Student: The target is TsaE, a tRNA threonylcarbamoyladenosine biosynthesis protein from Eubacteriaceae.

Target sequence: MTSCKMKYLSKSPQETFELGFEIGRLLTIGHVLCLEGEMGGGKTALSQAVLQGLGVSGYITSPTYSIVNEYEVDGKKLYHFDIYRVESAEELYDIGFDDYLKSSIVIIEWPQIIREHLKGPVIDIEIIKTGAEGERVIHLKGPCGIIQKLKEKFGEKGIKI

Starting minibinder: PRRDVRALMSLLAANVNENSPPRQTVLFGGRLYRAVLRREGDAARLRIYDFRTGELLDERILQ

Tutor: Every structure and every effect on binding here comes from a model's prediction of the interface, not from measurement.

Student: What does P21→A + F51→W do to the binder?

Tutor: It ranks level with the start. Both swaps sit in loops, one relaxing a rigid proline and the other enlarging an aromatic ring. The model cannot place the binder reliably with or without them, so the start remains the working design.

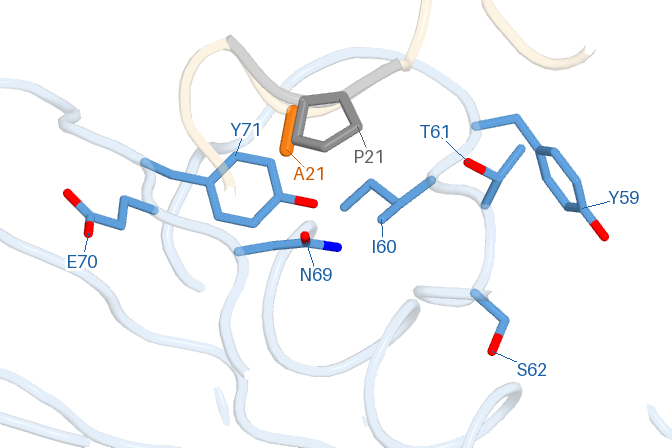
The P21→A site near the target's Y59, N69 and Y71, with the old side chain gray, the new one orange and target residues blue. The close-ups each come from a single predicted structure, whose polar contacts are dashed; some don't hold up in repeat predictions, and the text doesn't count them.

Student: And V26→A, in the binder's first strand?

Tutor: Predicted binding is about the same. Trimming the side chain leaves the binder's placement uncertain, and the swap is dropped.

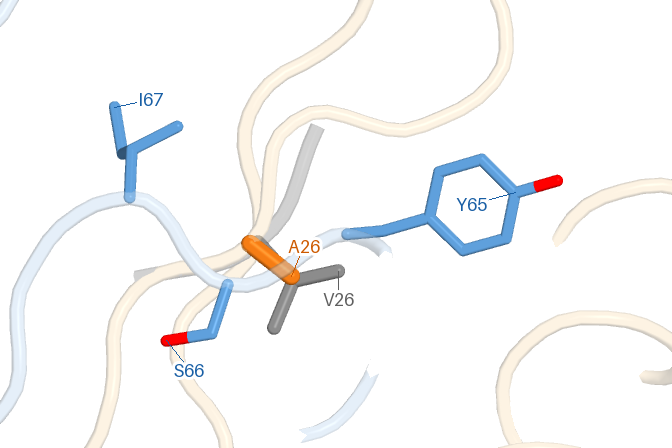
V26→A beside the target's Y65, S66 and I67.

Student: What about V26→L + L27→R, in that same strand?

Tutor: This variant outperforms the start in silico and becomes the working design. The binder now has a well-defined position. L26 rests against the target's Y65 and S66, while R27 makes a backbone hydrogen bond with Y65 and a salt bridge with the target's E91. A positive side chain plausibly suits this acidic spot better than leucine, but the swaps arrive together, so neither can take sole credit.

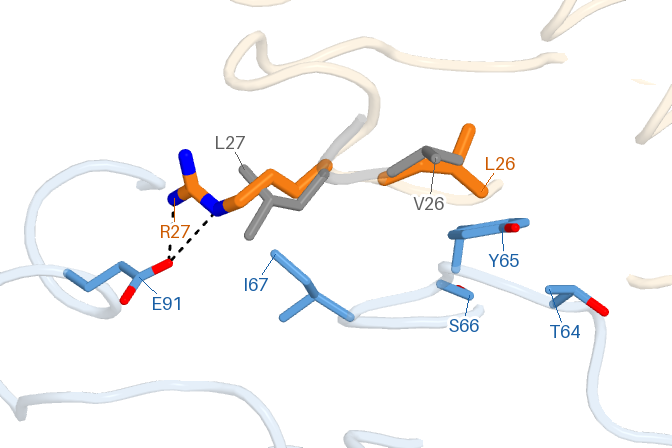
V26→L + L27→R with the target's Y65, S66 and E91.

Student: How does R27→H + L32→F fare?

Tutor: It is predicted to impair binding, and we discard it. R27 had reached the target's Y65 and E91, and L32, in the second strand, had touched its I95. Now the binder's placement is uncertain again. Histidine is shorter than arginine and mostly uncharged, so it may be a poor partner for E91, though the bulkier F32 could also contribute.

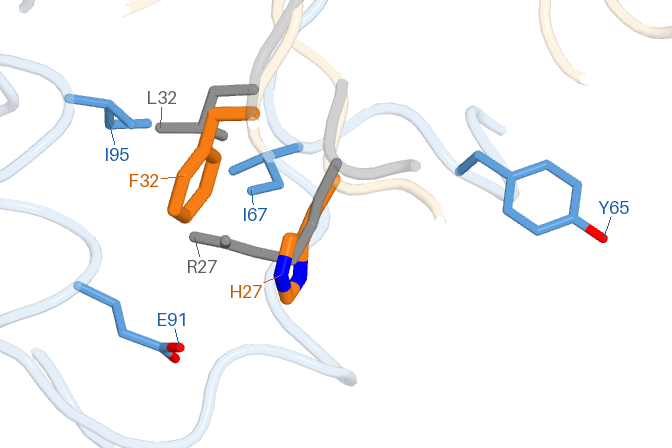
R27→H + L32→F near the target's Y65, E91 and I95.

Student: Where does R34→P + F51→M land?

Tutor: It ranks worse than the working design, which stays. In the second strand, R34 gives up its salt bridge to the target's E70, while M51 touches the target's I95 as phenylalanine did. The binder's T25 also loses a hydrogen bond to Y100, although R27 gains contacts with I67 and E87. I suspect the proline, which removes a charge and fits strands poorly, but the pair doesn't isolate it.

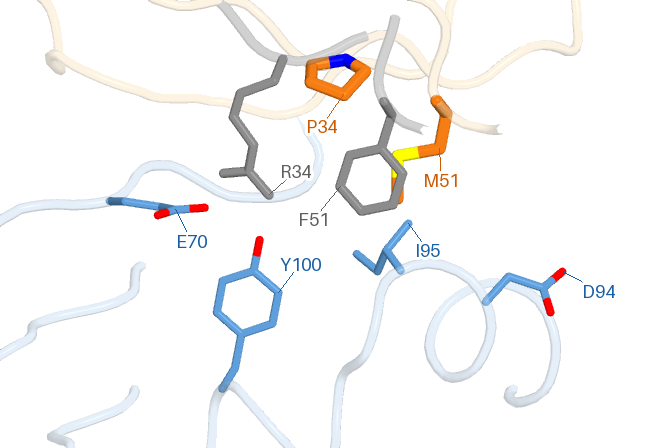
R34→P + F51→M with the target's E70, I95 and Y100.

Student: What happens with L26→F + R27→A?

Tutor: The variant underperforms badly in silico and is set aside. The model no longer settles on a binding arrangement. Alanine cannot replace R27's salt bridge to the target's E91, and phenylalanine may fit awkwardly where L26 lay against the target's Y65 and S66. Either or both could be responsible.

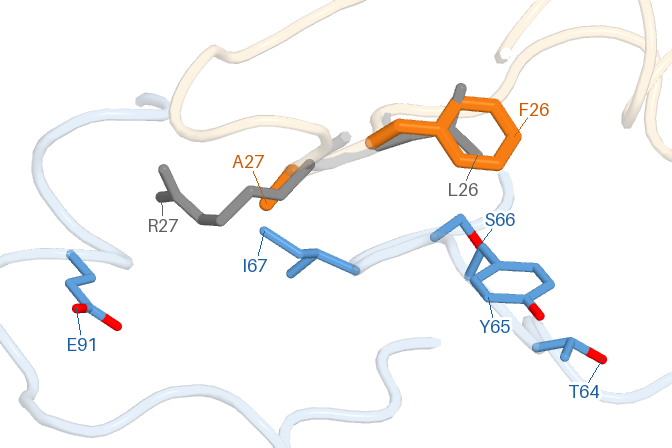
L26→F + R27→A beside the target's Y65, S66 and E91.

Student: And F51→K alone?

Tutor: The ranking hardly moves, so F51 stays. Lysine keeps the contact with the target's I95, presumably through its hydrocarbon stem, and adds a hydrogen bond to Y100. This loop position apparently doesn't need an aromatic ring.

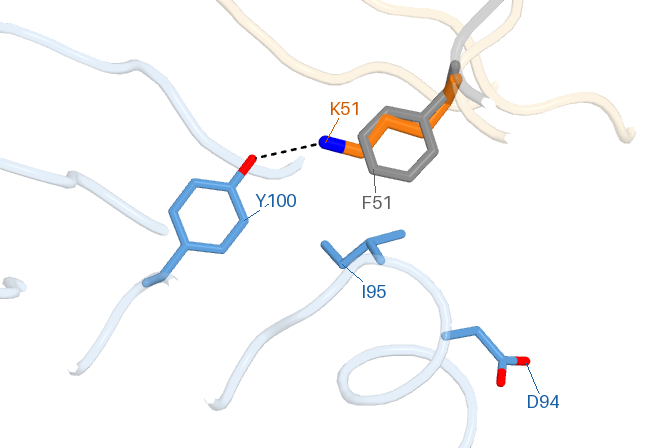
F51→K near the target's D94, I95 and Y100.

Student: What about N15→Q, in the binder's helix?

Tutor: It performs on a par with the working design in silico and isn't kept. N15 had no consistent partner, whereas the longer glutamine hydrogen-bonds to the target's T64, including its backbone. Meanwhile the binder's L26 loses touch with S66. New hydrogen bonds don't automatically make a better interface.

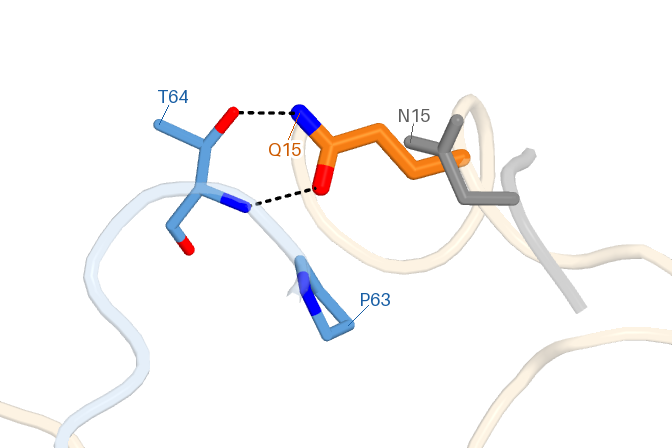
N15→Q beside the target's P63 and T64.

Student: How does Q24→I + R27→P compare?

Tutor: This pair in the first strand is predicted to diminish binding, so we leave it. Position 24 trades the target's P63 for S66 while staying against N69. P27 touches the target's I67, but the Y65 backbone bond and E91 salt bridge are gone. The binder's N19, T25 and F28 lose contacts too, though R34 gains a bond to Y100. Proline has neither a backbone NH nor a charge, making it a likely culprit, but I24 may share the blame.

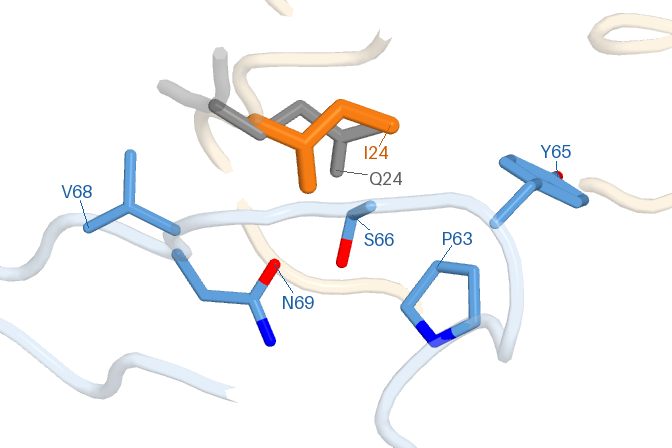
The Q24→I site with the target's P63, S66 and N69.

Student: What comes of L32→Y + R34→K, in the second strand?

Tutor: Predicted binding is essentially unchanged, and the working design stands. Y32 keeps leucine's contact with the target's I95, reaches I67 and hydrogen-bonds to E91. K34 preserves the salt bridge to the target's E70. So an aromatic ring can fit at 32 and lysine can stand in at 34, with no evident advantage.

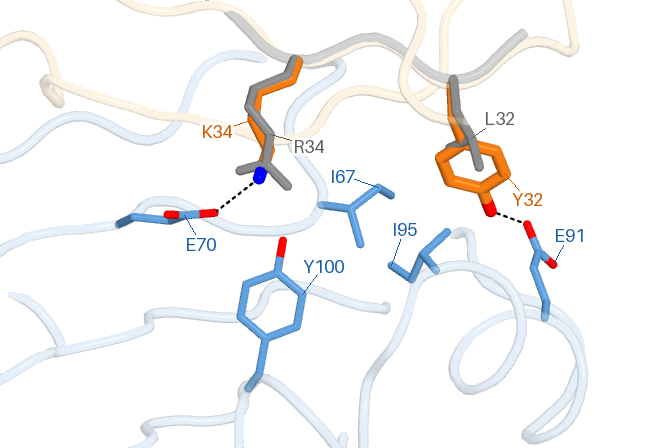
L32→Y + R34→K with the target's I67, E70, E91 and I95.

Student: And T25→V + L26→V?

Tutor: It ranks neither better nor worse, so neither swap is carried forward. V25 loses threonine's hydrogen bond to the target's Y100, but keeps the backbone pairing with I67 and V68, adds a bond to S66 and leans on V68. V26 touches the target's Y65 and S66 as leucine did. Valine suits strands, and the backbone may matter most here. Since valine is the starting residue at 26, this also hints that R27 drove the earlier gain.

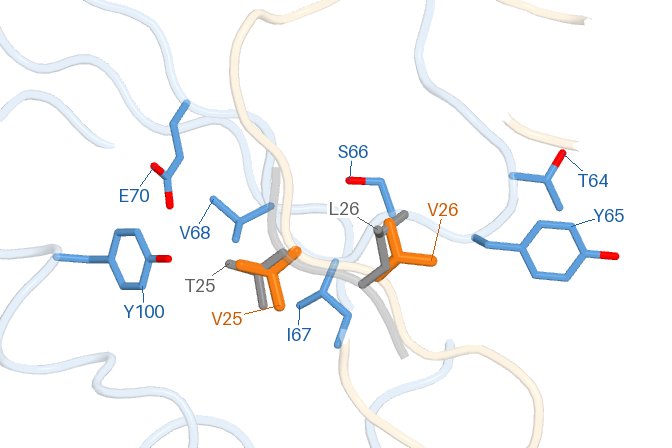
T25→V + L26→V along the target's Y65, S66, I67 and V68.

Student: What does R23→E do, in the first strand?

Tutor: It underperforms in silico and is rejected. R23 met the target's E70 through both backbone pairing and a salt bridge. With glutamate there, the binder has no reliable placement. Putting a negative charge opposite another probably turns attraction into repulsion.

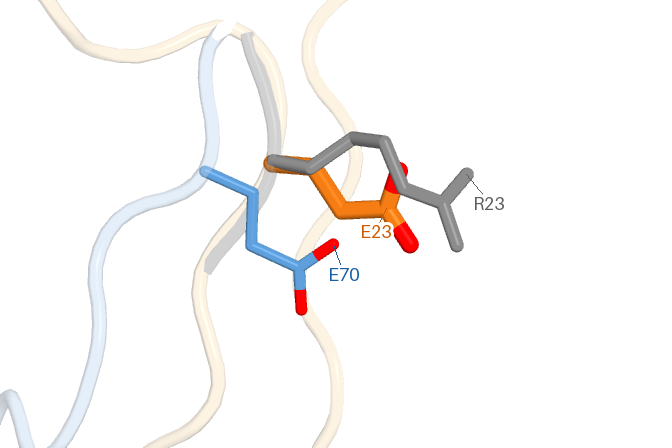
R23→E facing the target's E70.

Student: And its neighbour, P22→V?

Tutor: That swap is predicted to boost binding greatly, and it joins the working design. P22 lay against the target's E70 and Y71. V22 touches E70 and E72 and adds a backbone hydrogen bond with E70. Valine has the NH that proline lacks, so it probably lets the strands pair further. The binder's N19 also gains hydrogen bonds to S57, while the N19 side-chain contact with Y59, Q24's contact with N69 and T25's bond to Y100 fall away.

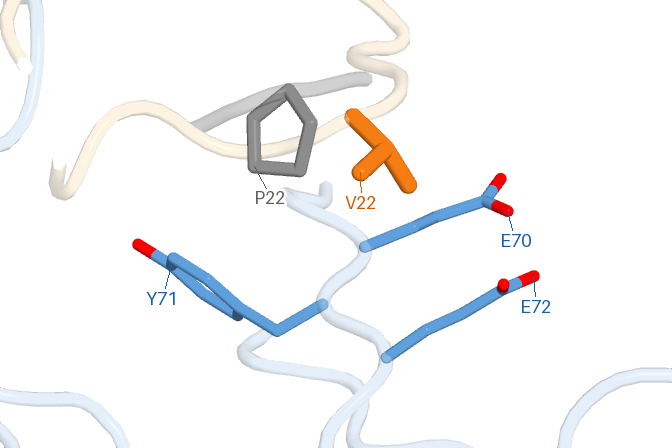
P22→V beside the target's E70, Y71 and E72.

Student: How about V22→N + R23→V?

Tutor: It ranks far worse, so V22 and R23 stay. Both positions keep their backbone bonds with the target's E70, and N22 adds one from its side chain to the E72 backbone. But valine's snug contacts at 22 disappear, as does the salt bridge from 23. Backbone pairing alone seems insufficient, though we can't separate the two losses.

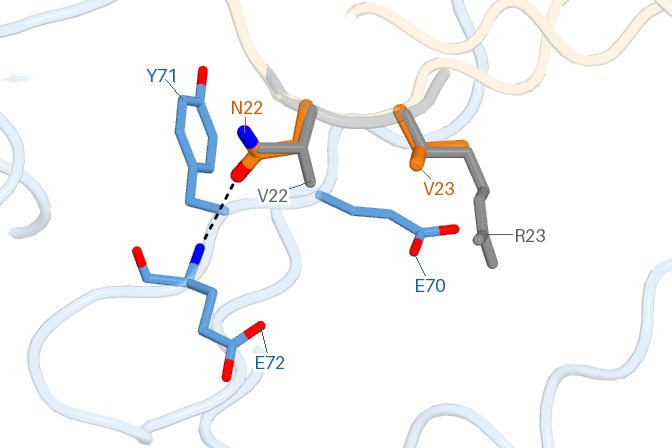
V22→N + R23→V with the target's E70, Y71 and E72.

Student: What about E18→P in a loop + I48→L in the third strand?

Tutor: A large drop in binding is predicted, and the pair is discarded. Neither position consistently touches the target before or after, so direct contacts don't explain it. The binder's N19 does lose its hold on the target's S57 and G58, while Q24 and L32 pick up N69 and I95. Proline may reshape the loop, or L48 may disturb the fold.

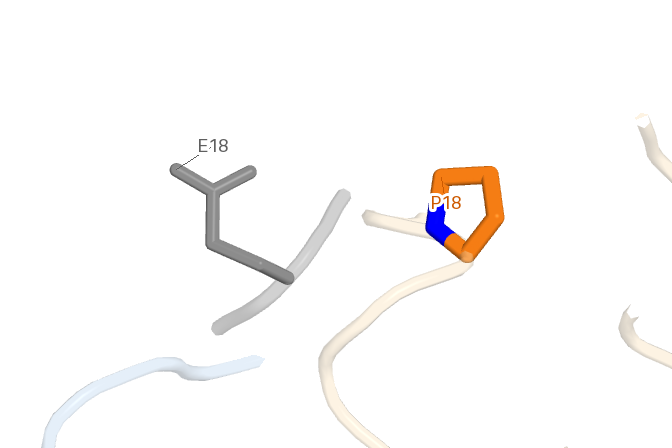
The E18→P site, with the old binder laid onto the new pose and no target residue close enough to draw.

Student: What is the result of L12→R + F28→I?

Tutor: It underperforms by a wide margin in silico, leaving the working design as it is. In the helix, L12 had no regular target partner, and R12 only grazes the target's Y59, I60 and T61. In the first strand, I28 touches the target's Y65 as phenylalanine did. The binder shifts, however: V22 and Q24 meet I60, L11 leaves Y65, and N19 loses its bonds to S57. That rearrangement may be the cost, but which swap causes it is unclear.

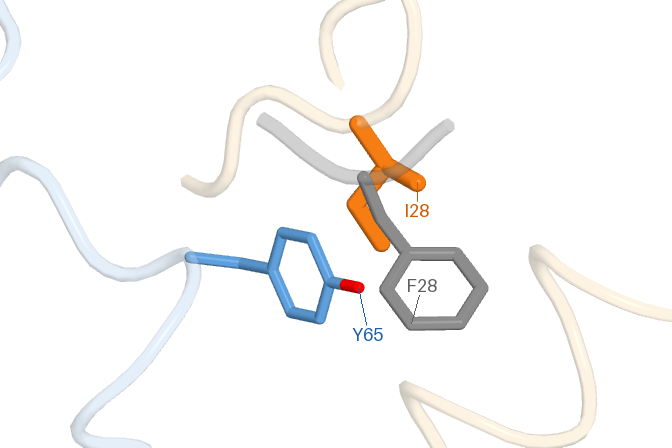
The F28→I site against the target's Y65.

Student: And N17→Q + N19→G, in the loop before the first strand?

Tutor: Together they are predicted to improve binding, and both enter the working design. Q17 reaches the target's T61, where N17 had no lasting contact. G19 gives up asparagine's contacts with the target's S57 and G58 but bonds backbone to backbone with Y59, and the binder's E18 takes over at S57 and G58. Glycine's flexibility may help the loop settle, though glutamine's reach could matter as well.

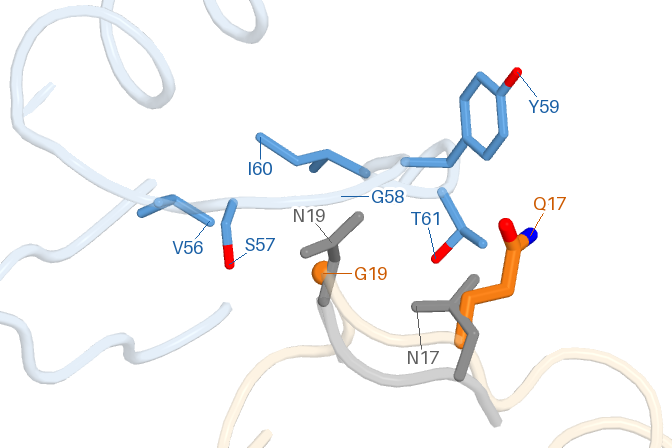
N17→Q + N19→G along the target's S57, G58, Y59 and T61.

Student: Which design comes out best overall?

Tutor: That one, carrying N17→Q + N19→G + P22→V + V26→L + L27→R. It ranks far better than the start, and the model is confident in its interface.

Final sequence: PRRDVRALMSLLAANVQEGSPVRQTLRFGGRLYRAVLRREGDAARLRIYDFRTGELLDERILQ

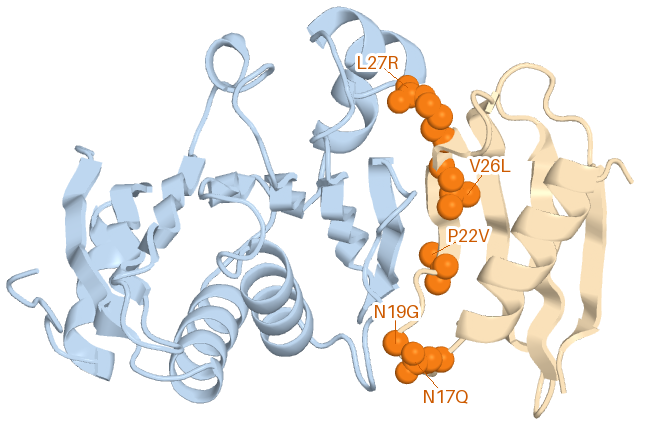
The final complex, with the target pale blue, the binder pale orange and the side chains that differ from the start as orange spheres.

Student: So what does this target want from a binder?

Tutor: The predictions favor a strand, binder positions 22 to 27, whose backbone pairs with the target's Y65, I67, V68 and E70. They favor valine at 22, and positive side chains at 23 for the target's E70 and E72 and at 27 for its E91. Between these, Q24 hydrogen-bonds to the target's S66 and N69, 25 accepts threonine or valine, and 26 takes leucine or valine against Y65 and S66.

They also favor a loop with Q17, E18 and G19 lying along the target's S57 to T61. Position 51, beside the target's I95, is more forgiving, accepting phenylalanine or lysine.

The clearest things to avoid are proline at 22 and a negative charge at 23. Variants that remove the positive charge at 23, 27 or 34, put proline at 18, or combine R12 with I28 also rank worse, though most of that evidence comes from paired swaps. Extra contacts at 15, 32 or 51 bring no predicted gain in the variants tried.